The target is a dihydroneopterin aldolase family protein from Archaeoglobus sp.

Target sequence: MGAPVAERNAEILEKAIQSCVLLQPYVVDAEVRIDREKLKNVSAFGYTSLMPDMLFARVRVRVENAEVVAVLEWDEELGYPLMRLER

Starting nanobody, numbered sequentially along the chain: QVQLVESGGGSVQPGESLRLSCQASGRISSLTAMAWYRQAPGKQRELVARINIVGATAYGDSAWGRFTISRDNTRNTVYLQMTSLNVEDTAVYYCNGILTRFGDSGELDDYWGRGTQVTVSS

Folding the sequences together gives this model.
Amino acid sequence: MGAPVAERNAEILEKAIQSCVLLQPYVVDAEVRIDREKLKNVSAFGYTSLMPDMLFARVRVRVENAEVVAVLEWDEELGYPLMRLER
Amino acid sequence: QVQLVESGGGSVQPGESLRLSCQASGRISSLTAMAWYRQAPGKQRELVARINIVGATAYGDSAWGRFTISRDNTRNTVYLQMTSLNVEDTAVYYCNGILTRFGDSGELDDYWGRGTQVTVSS
């Protein structure tokens, strides 16, 4: 949160965040996306700060014989990142 | 398609060590994690150890403190180093490959090897 981000470094940041998520216990897969539309209105220096409303994550967790997929994404109506379960 | 081939099983006495190997081939870039499971006669298959693409590991209760999973990315091989083996470790050990689902990989979630027998007896 707060890291400098622009279109040119967004893919590297996505992979870095994915790597951090993959370090968490029982995580077997992770997808992280930064919303490129929110990067188009950059500051005078050509970048902005990475904020929660730019982030989407999908995380697959497996414990023994059970698997859960959790999705984190910004809810525009509530103005908060929400987590929901899939499958 | 991913193929998984286990090796390194065999018979040992209590207290001895074995190293199992699992070599992956085929569309291995779609694998997000690899694991060892085991199944003893009359028991359910259980997780022994798992390692994901960044090297984070998880261990089953029976393996904790005695077994170590590791991965050689240059050889697409995952190892299970087993130490302080006892009779209750006797089982068929299976290599498991877990596909990423976030790249539209399709129908199958997991691949399994044929298994390798480990027997611990005095």

Every structure and change in binding described here is a computer prediction, and none has been measured.

## Positions 96 and 100

Is there any binding benefit from changing the nanobody's asparagine 96 to arginine and threonine 100 to serine? None is predicted. The pair is a liability, so the starting design remains the template, the best design so far.

In the binder's CDR3 loop, Asn96 grazes the target's Arg62 and Thr100 hydrogen-bonds to its Asp29. A new arginine might repel Arg62, but the mutant cannot be placed reliably on the target, so its contacts are unknown.

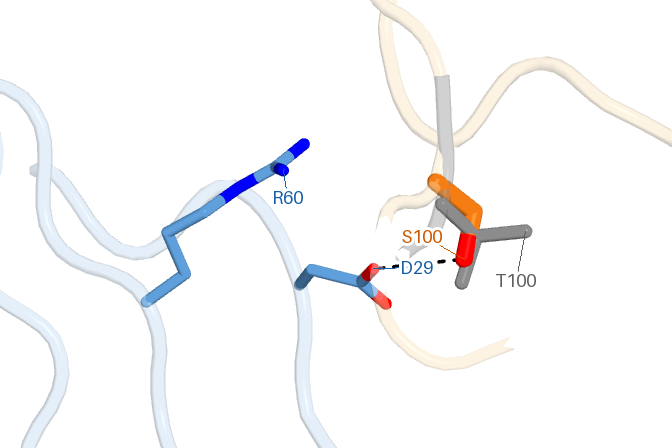
Threonine 100 to serine near Asp29 and Arg60, with the old side chain gray, the new one orange and target residues blue. Dashes in these pictures mark polar contacts in a single prediction; the text goes by what most predictions agree on, which may be fewer bonds.

## Positions 101 and 110

Does predicted affinity rise or fall with arginine 101 to threonine and aspartate 110 to glutamate? It falls, and the template stays.

Binder Arg101 hydrogen-bonds through its backbone to target Asp29 but lies near the target's like-charged Arg60 and Arg87. Binder Asp110 forms a salt bridge with target Arg62. Threonine removes a repulsive charge, while the longer glutamate could misalign the bridge. The mutant's position is too uncertain to check either idea.

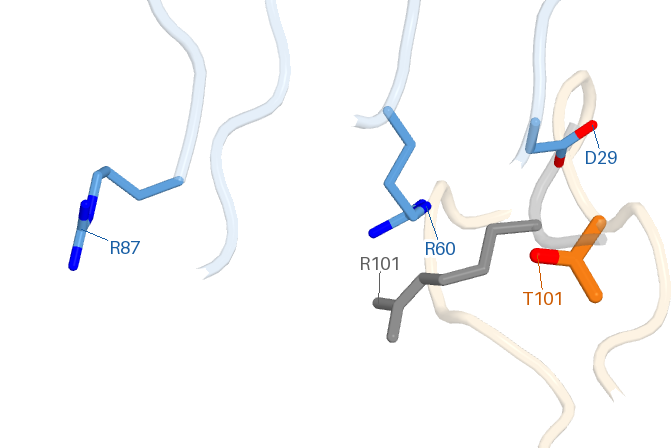
Arginine 101 to threonine near target Asp29, Arg60 and Arg87.

## Positions 100 and 110

How does a mutant with threonine 100 to isoleucine and aspartate 110 to glutamate compare with the template? Its predicted affinity falls short.

Isoleucine lacks the hydroxyl that threonine can offer the target's Asp29, and glutamate again lengthens the partner of target Arg62. No dependable binding geometry emerges, and either mutation could be responsible.

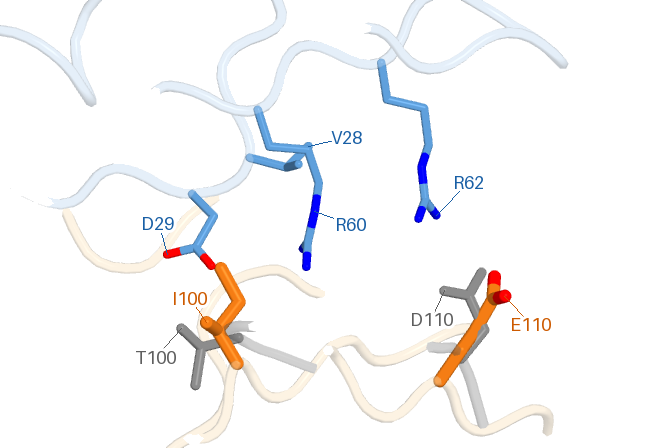
Threonine 100 to isoleucine and aspartate 110 to glutamate, overlaid on the template's pose near target Val28, Asp29, Arg60 and Arg62.

## Positions 98 and 109

In which direction do isoleucine 98 to methionine and aspartate 109 to glutamine push predicted binding? Downward, so both are dropped.

Binder Ile98 rests against target Val28 and Arg62, whereas binder Asp109 has no lasting contact. Flexible methionine may fit less snugly, and glutamine removes a negative charge from a loop facing arginines. Both are guesses, since the mutant's placement is unresolved.

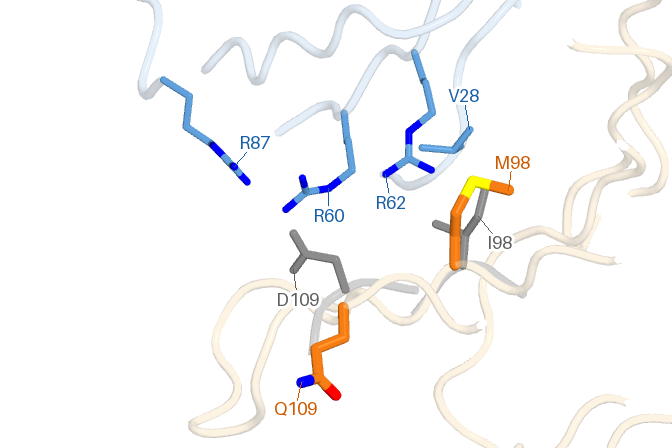
Isoleucine 98 to methionine and aspartate 109 to glutamine near target Val28, Arg60, Arg62 and Arg87.

## Positions 32 and 50

Does binding benefit from threonine 32 to valine with arginine 50 to asparagine? No, the model finds them a liability.

The binder's Thr32, in CDR1, hydrogen-bonds to target Asp29 and the backbone of Val28. Its Arg50, in CDR2, lies against target Val28 and Arg62 and bonds to the latter's backbone. Valine has no hydroxyl and asparagine has less reach, which may explain why no clear complex is predicted.

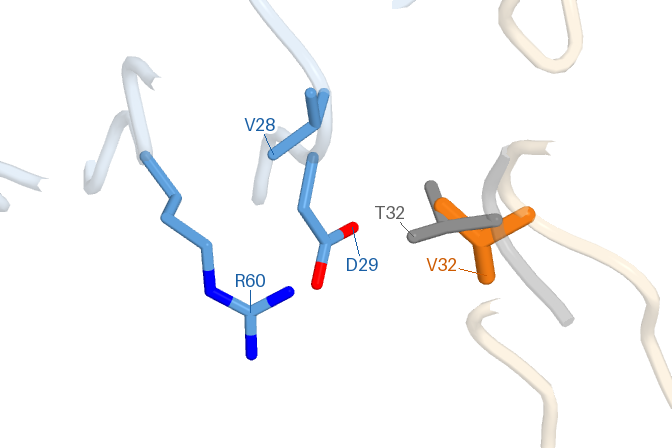
Threonine 32 to valine, overlaid on the template's pose near target Val28, Asp29 and Arg60.

## Positions 52 and 102

Is affinity gained or lost with asparagine 52 to tryptophan and phenylalanine 102 to leucine? It is predicted to be lost.

Binder Asn52 hydrogen-bonds to the backbone of target Leu22 and Val27, a job that bulky tryptophan is unlikely to take over. Binder Phe102 covers target Asp29, Ala30, Glu31 and Arg58, and leucine offers less surface. The model cannot settle where this mutant sits.

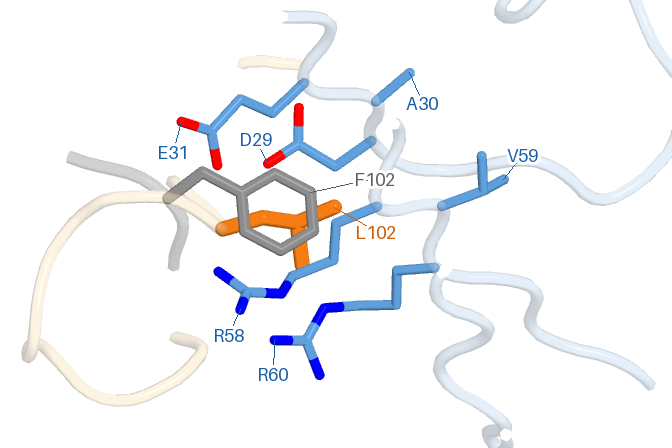
Phenylalanine 102 to leucine near target Asp29, Ala30, Glu31 and Arg58.

## Positions 50 and 102

How does the pairing of arginine 50 to lysine with phenylalanine 102 to leucine measure up? It trails the template in predicted affinity.

Lysine keeps the charge but lacks arginine's flat, hydrogen-bonding tip, which may matter beside the target's Val28 and Arg62. The docking is again uncertain. Leucine accompanies both this loss and the previous one, but has not been tested alone.

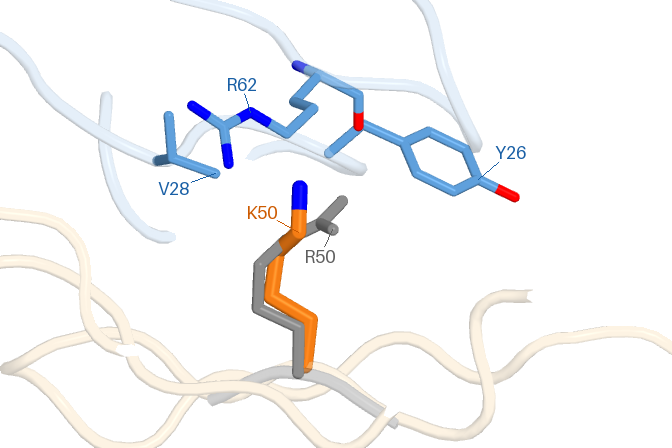
Arginine 50 to lysine, overlaid on the template's pose near target Tyr26, Val28 and Arg62.

## Positions 98 and 110

Which way does modelled binding move with isoleucine 98 to glycine and aspartate 110 to glycine? It moves down.

Glycine has no side chain to cover the target's Val28 or pair with its Arg62, and it may also loosen CDR3. No trustworthy arrangement is found, and the starting design is still the template.

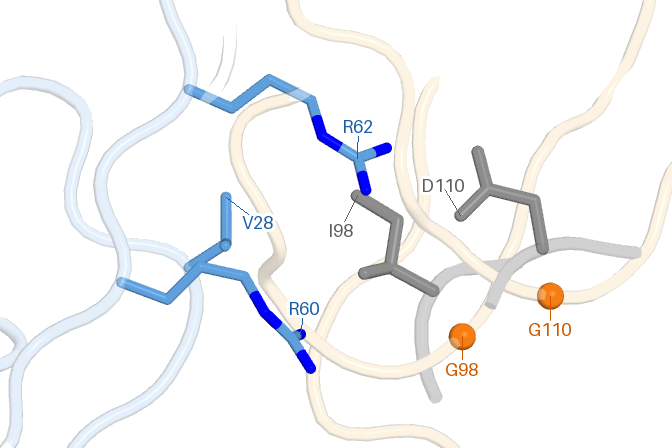
Isoleucine 98 and aspartate 110 to glycine, overlaid on the template's pose near target Val28, Arg60 and Arg62.

## Positions 53 and 56

Is there any benefit from isoleucine 53 to arginine and alanine 56 to asparagine? Yes, a predicted one, and this mutant becomes the template.

In CDR2, Ile53 and Ala56 simply lean on target Leu22 and Leu23, respectively. Their replacements keep those contacts and add polar ones. Arg53 forms a salt bridge with target Asp29 and hydrogen-bonds to the backbone of Ala30. Asn56 bonds to the target backbone at Leu22, Leu23 and Gln24, where a helix ends and such groups are often available.

Elsewhere, binder Val54 leaves target Leu23, and binder Arg101 loses both its bond to Asp29 and its unfavorable closeness to Arg60. The new bonds probably drive the gain, though the credit cannot be divided.

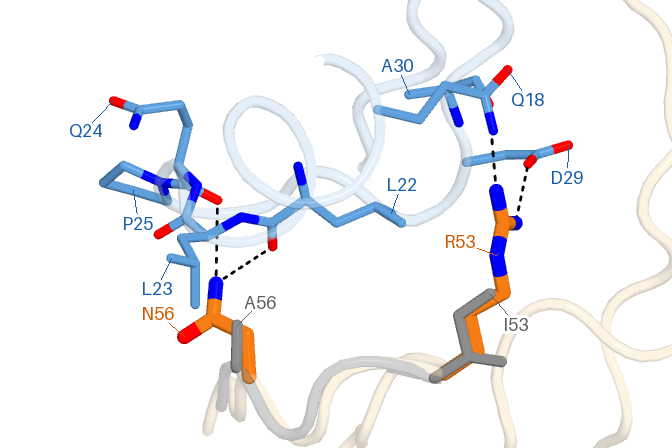
Isoleucine 53 to arginine and alanine 56 to asparagine near target Leu22, Leu23, Gln24, Asp29 and Ala30.

## Positions 32 and 99

Do threonine 32 to valine and leucine 99 to phenylalanine gain or lose affinity? The predicted loss is large.

Valine again removes the hydroxyl facing target Val28 and Asp29. Binder Leu99 bonds to target Arg60 through its backbone, which phenylalanine could disturb only indirectly. With the mutant's orientation undetermined, the hydroxyl is a suspect and no more.

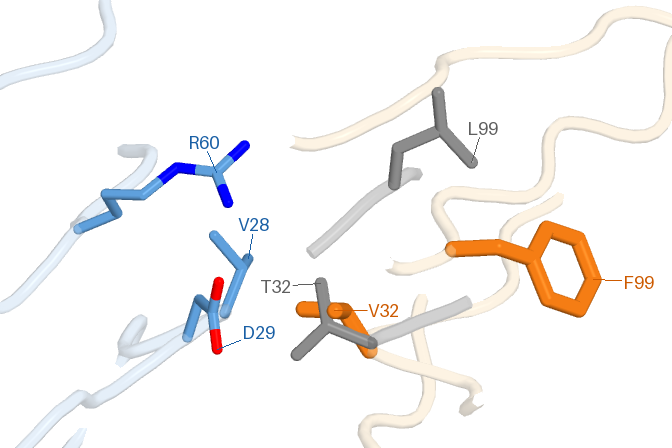
Threonine 32 to valine and leucine 99 to phenylalanine, overlaid on the template's pose near target Val28, Asp29 and Arg60.

## Positions 98 and 102

How does a mutant carrying isoleucine 98 to leucine and phenylalanine 102 to leucine compare? It outperforms the template in predicted affinity and replaces it.

In the outgoing template, Ile98 touches only target Arg62, and Phe102 only Glu31. Leu98 reaches Val28 as well, perhaps because it branches farther from the backbone, while Leu102 makes no regular contact. Binder Leu108 now meets target Asp29. Hydrogen bonds from binder Arg50, Leu99 and Thr100 disappear, so the contacts explain the gain only partly. The ring at 102 appears dispensable here.

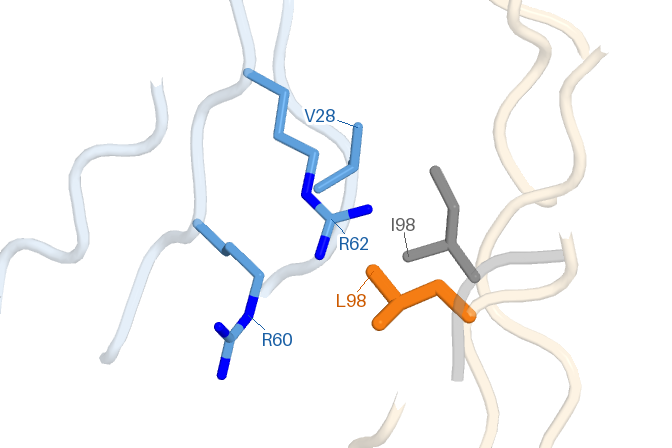
Isoleucine 98 to leucine near target Val28, Arg60 and Arg62.

## Positions 53 and 108

Where do arginine 53 to isoleucine and leucine 108 to valine send predicted binding? Downward, and neither is kept.

Ile53 gives up the salt bridge to target Asp29 and the bond to Ala30, and only brushes Leu22. In CDR3, the shorter Val108 keeps target Arg60 but loses Asp29. Binder Gly106 gains a backbone bond to Arg60, apparently too little to compensate.

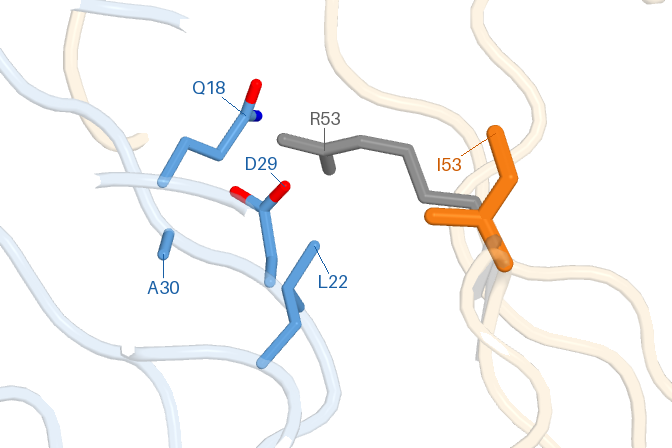
Arginine 53 to isoleucine near target Gln18, Leu22, Asp29 and Ala30.

## Positions 32 and 100

Does anything come of threonine 32 to serine and threonine 100 to serine? Yes, a predicted binding benefit, and both join the template.

Ser32 retains threonine's hydrogen bonds to target Asp29 and the Val28 backbone, consistent with the hydroxyl being what matters. Neither side chain at 100 engages the target consistently. The contacts are unchanged and do not explain the improvement.

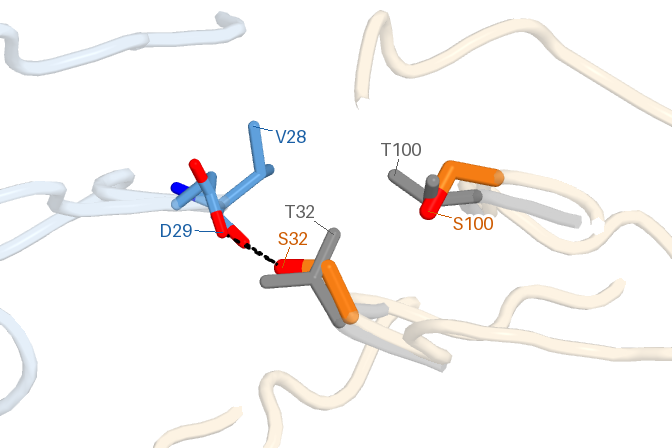
Threonines 32 and 100 to serine near target Val28 and Asp29.

## Positions 30 and 58

Does modelled affinity grow or shrink with serine 30 to arginine and alanine 58 to valine? It shrinks.

Binder position 30, in CDR1, stays clear of the target, and Val58 in CDR2 rests on target Tyr26 as alanine does. Binder Val54 and Leu108 pick up target Ser19 and Arg60, respectively, while binder Asn52 loses Val28. These shifts offer no clear cause.

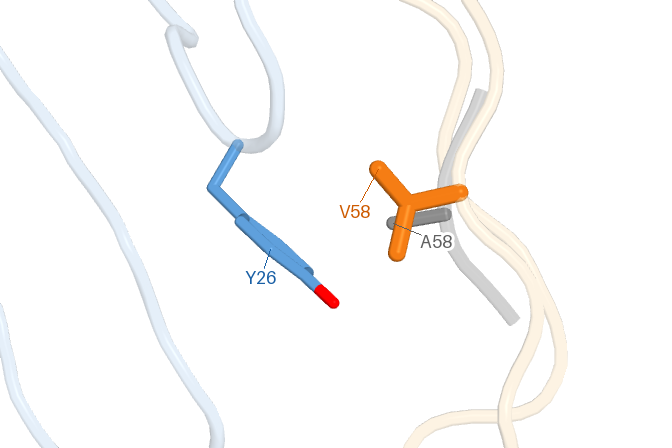
Alanine 58 to valine beside target Tyr26.

## Positions 105 and 108

How do serine 105 to glycine and leucine 108 to valine fare against the template? They fall far short in predicted affinity.

Position 105 has no stable contact before or after, and Val108 trades target Asp29 for Arg60. Binder Ser100 gains hydrogen bonds to both, but binder Ser32 and Asn52 lose their holds on target Val28. A rearranged CDR3 may be easing the other loops off that strand.

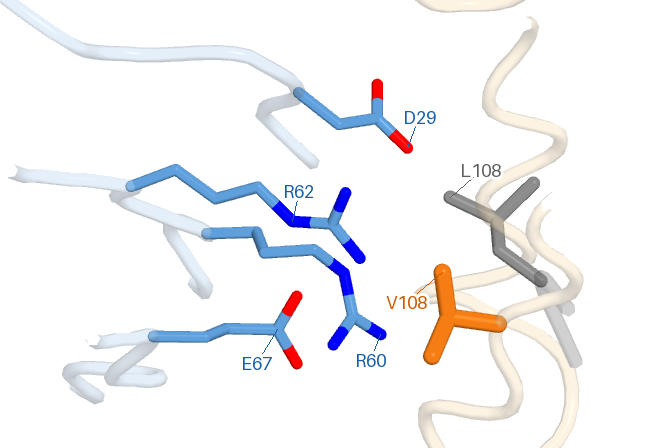
Leucine 108 to valine near target Asp29, Arg60 and Arg62.

## Positions 33 and 53

In which direction do alanine 33 to isoleucine and arginine 53 to leucine push predicted binding? Sharply downward.

Ala33, in the binder's CDR1, sits against target Val28, where isoleucine may be too large. Leucine at 53 cannot form the salt bridge with target Asp29. Either could matter, and the model gives no credible complex to inspect.

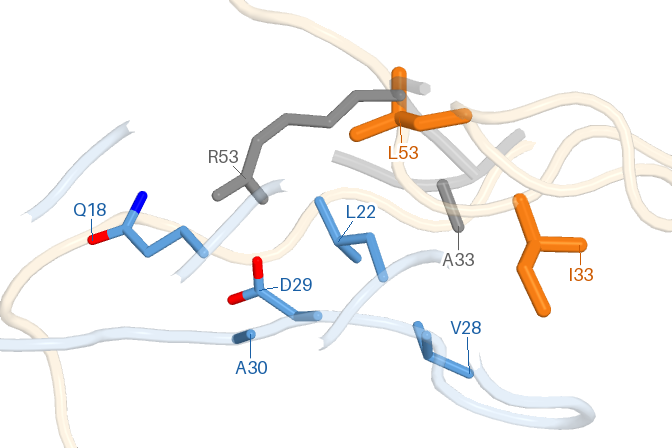
Alanine 33 to isoleucine and arginine 53 to leucine near target Leu22, Val28, Asp29 and Ala30.

## Positions 56 and 106

Is binding helped by asparagine 56 to alanine and glycine 106 to aspartate? No, it is predicted to suffer.

Ala56 loses the hydrogen bonds to the target backbone from Leu22 to Gln24, leaving only faint contact, and binder Asn52 slips off target Val28. Position 106 finds no lasting partner either way. The lost bonds are the likelier cause, although aspartate could also constrain CDR3.

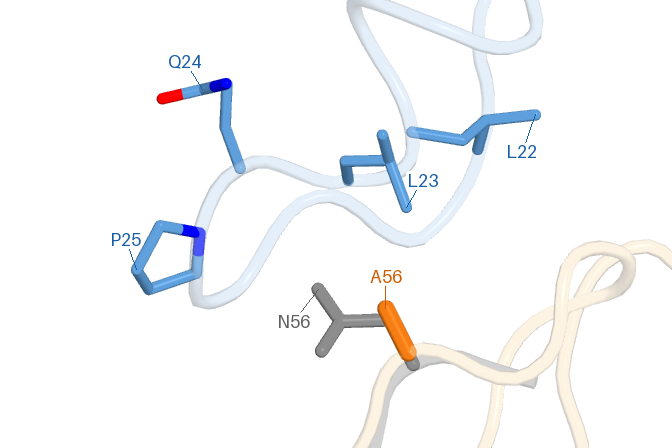
Asparagine 56 to alanine near target Leu22, Leu23, Gln24 and Pro25.

## Positions 33 and 108

Does the mutant with alanine 33 to tryptophan and leucine 108 to aspartate gain or lose affinity? It loses heavily in the prediction.

Tryptophan probably crowds the target's Val28, and aspartate puts a negative charge where leucine touches the target's negative Asp29. The binding mode is too doubtful to confirm either problem.

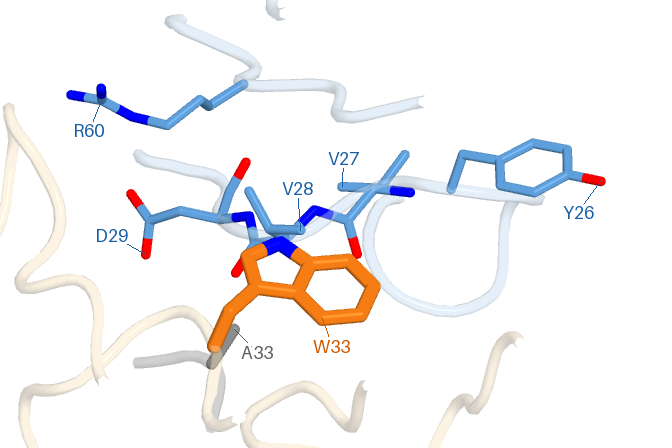
Alanine 33 to tryptophan, overlaid on the template's pose near target Tyr26, Val27, Val28 and Asp29.

## Positions 30 and 106

How does combining serine 30 to arginine with glycine 106 to aspartate compare with the template? Predicted affinity is lower, so the template stands.

Neither position holds the target before or after, suggesting an indirect effect. Binder Asn52 and Leu108 lose target Val28 and Asp29, respectively, and binder Arg101 approaches the like-charged Arg60. New contacts from binder Val54 to Ser19 and Ser100 to Asp29 seem not to make up for this.

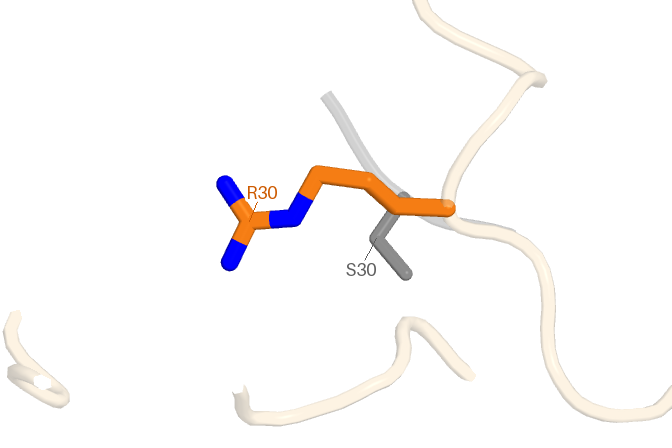
Serine 30 to arginine, with no target residue close enough to draw.

## What the predictions favor

The best design carries Ser32, Arg53, Asn56, Leu98, Ser100 and Leu102. It is predicted to bind far better than the starting nanobody, with moderate confidence in the modelled interface.

Final sequence: QVQLVESGGGSVQPGESLRLSCQASGRISSLSAMAWYRQAPGKQRELVARINRVGNTAYGDSAWGRFTISRDNTRNTVYLQMTSLNVEDTAVYYCNGLLSRLGDSGELDDYWGRGTQVTVSS

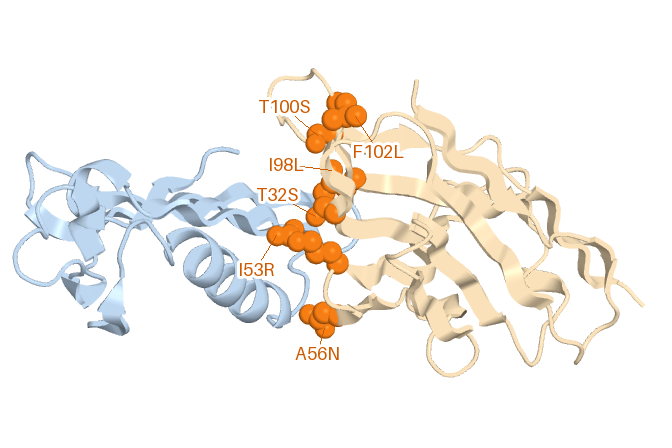
The final complex, with the target pale blue, the binder pale orange and side chains that differ from the start as orange spheres.

The predictions favor a binder centered on the target's Val28 and Asp29. For Asp29, that means a small hydroxyl-bearing side chain at binder position 32, arginine at 53 and leucine at 108. For Val28, it means a small residue at 33, arginine at 50 and leucine at 98. Asparagines at 52 and 56 bond to the target backbone around Leu22 to Val27, Val54 and Ala58 supply nonpolar contact with target Leu22 and Tyr26, and Asp110 pairs with target Arg62.

Because every mutation is tested with a partner, the warnings are inferences. The models argue against bulk at binder positions 33 and 52, purely nonpolar side chains at 32, 53 and 56, replacing Arg50 or Asp110, and shortening or charging Leu108. They also discourage adding charges at 30 and 106, where the new side chains find no partner on the target.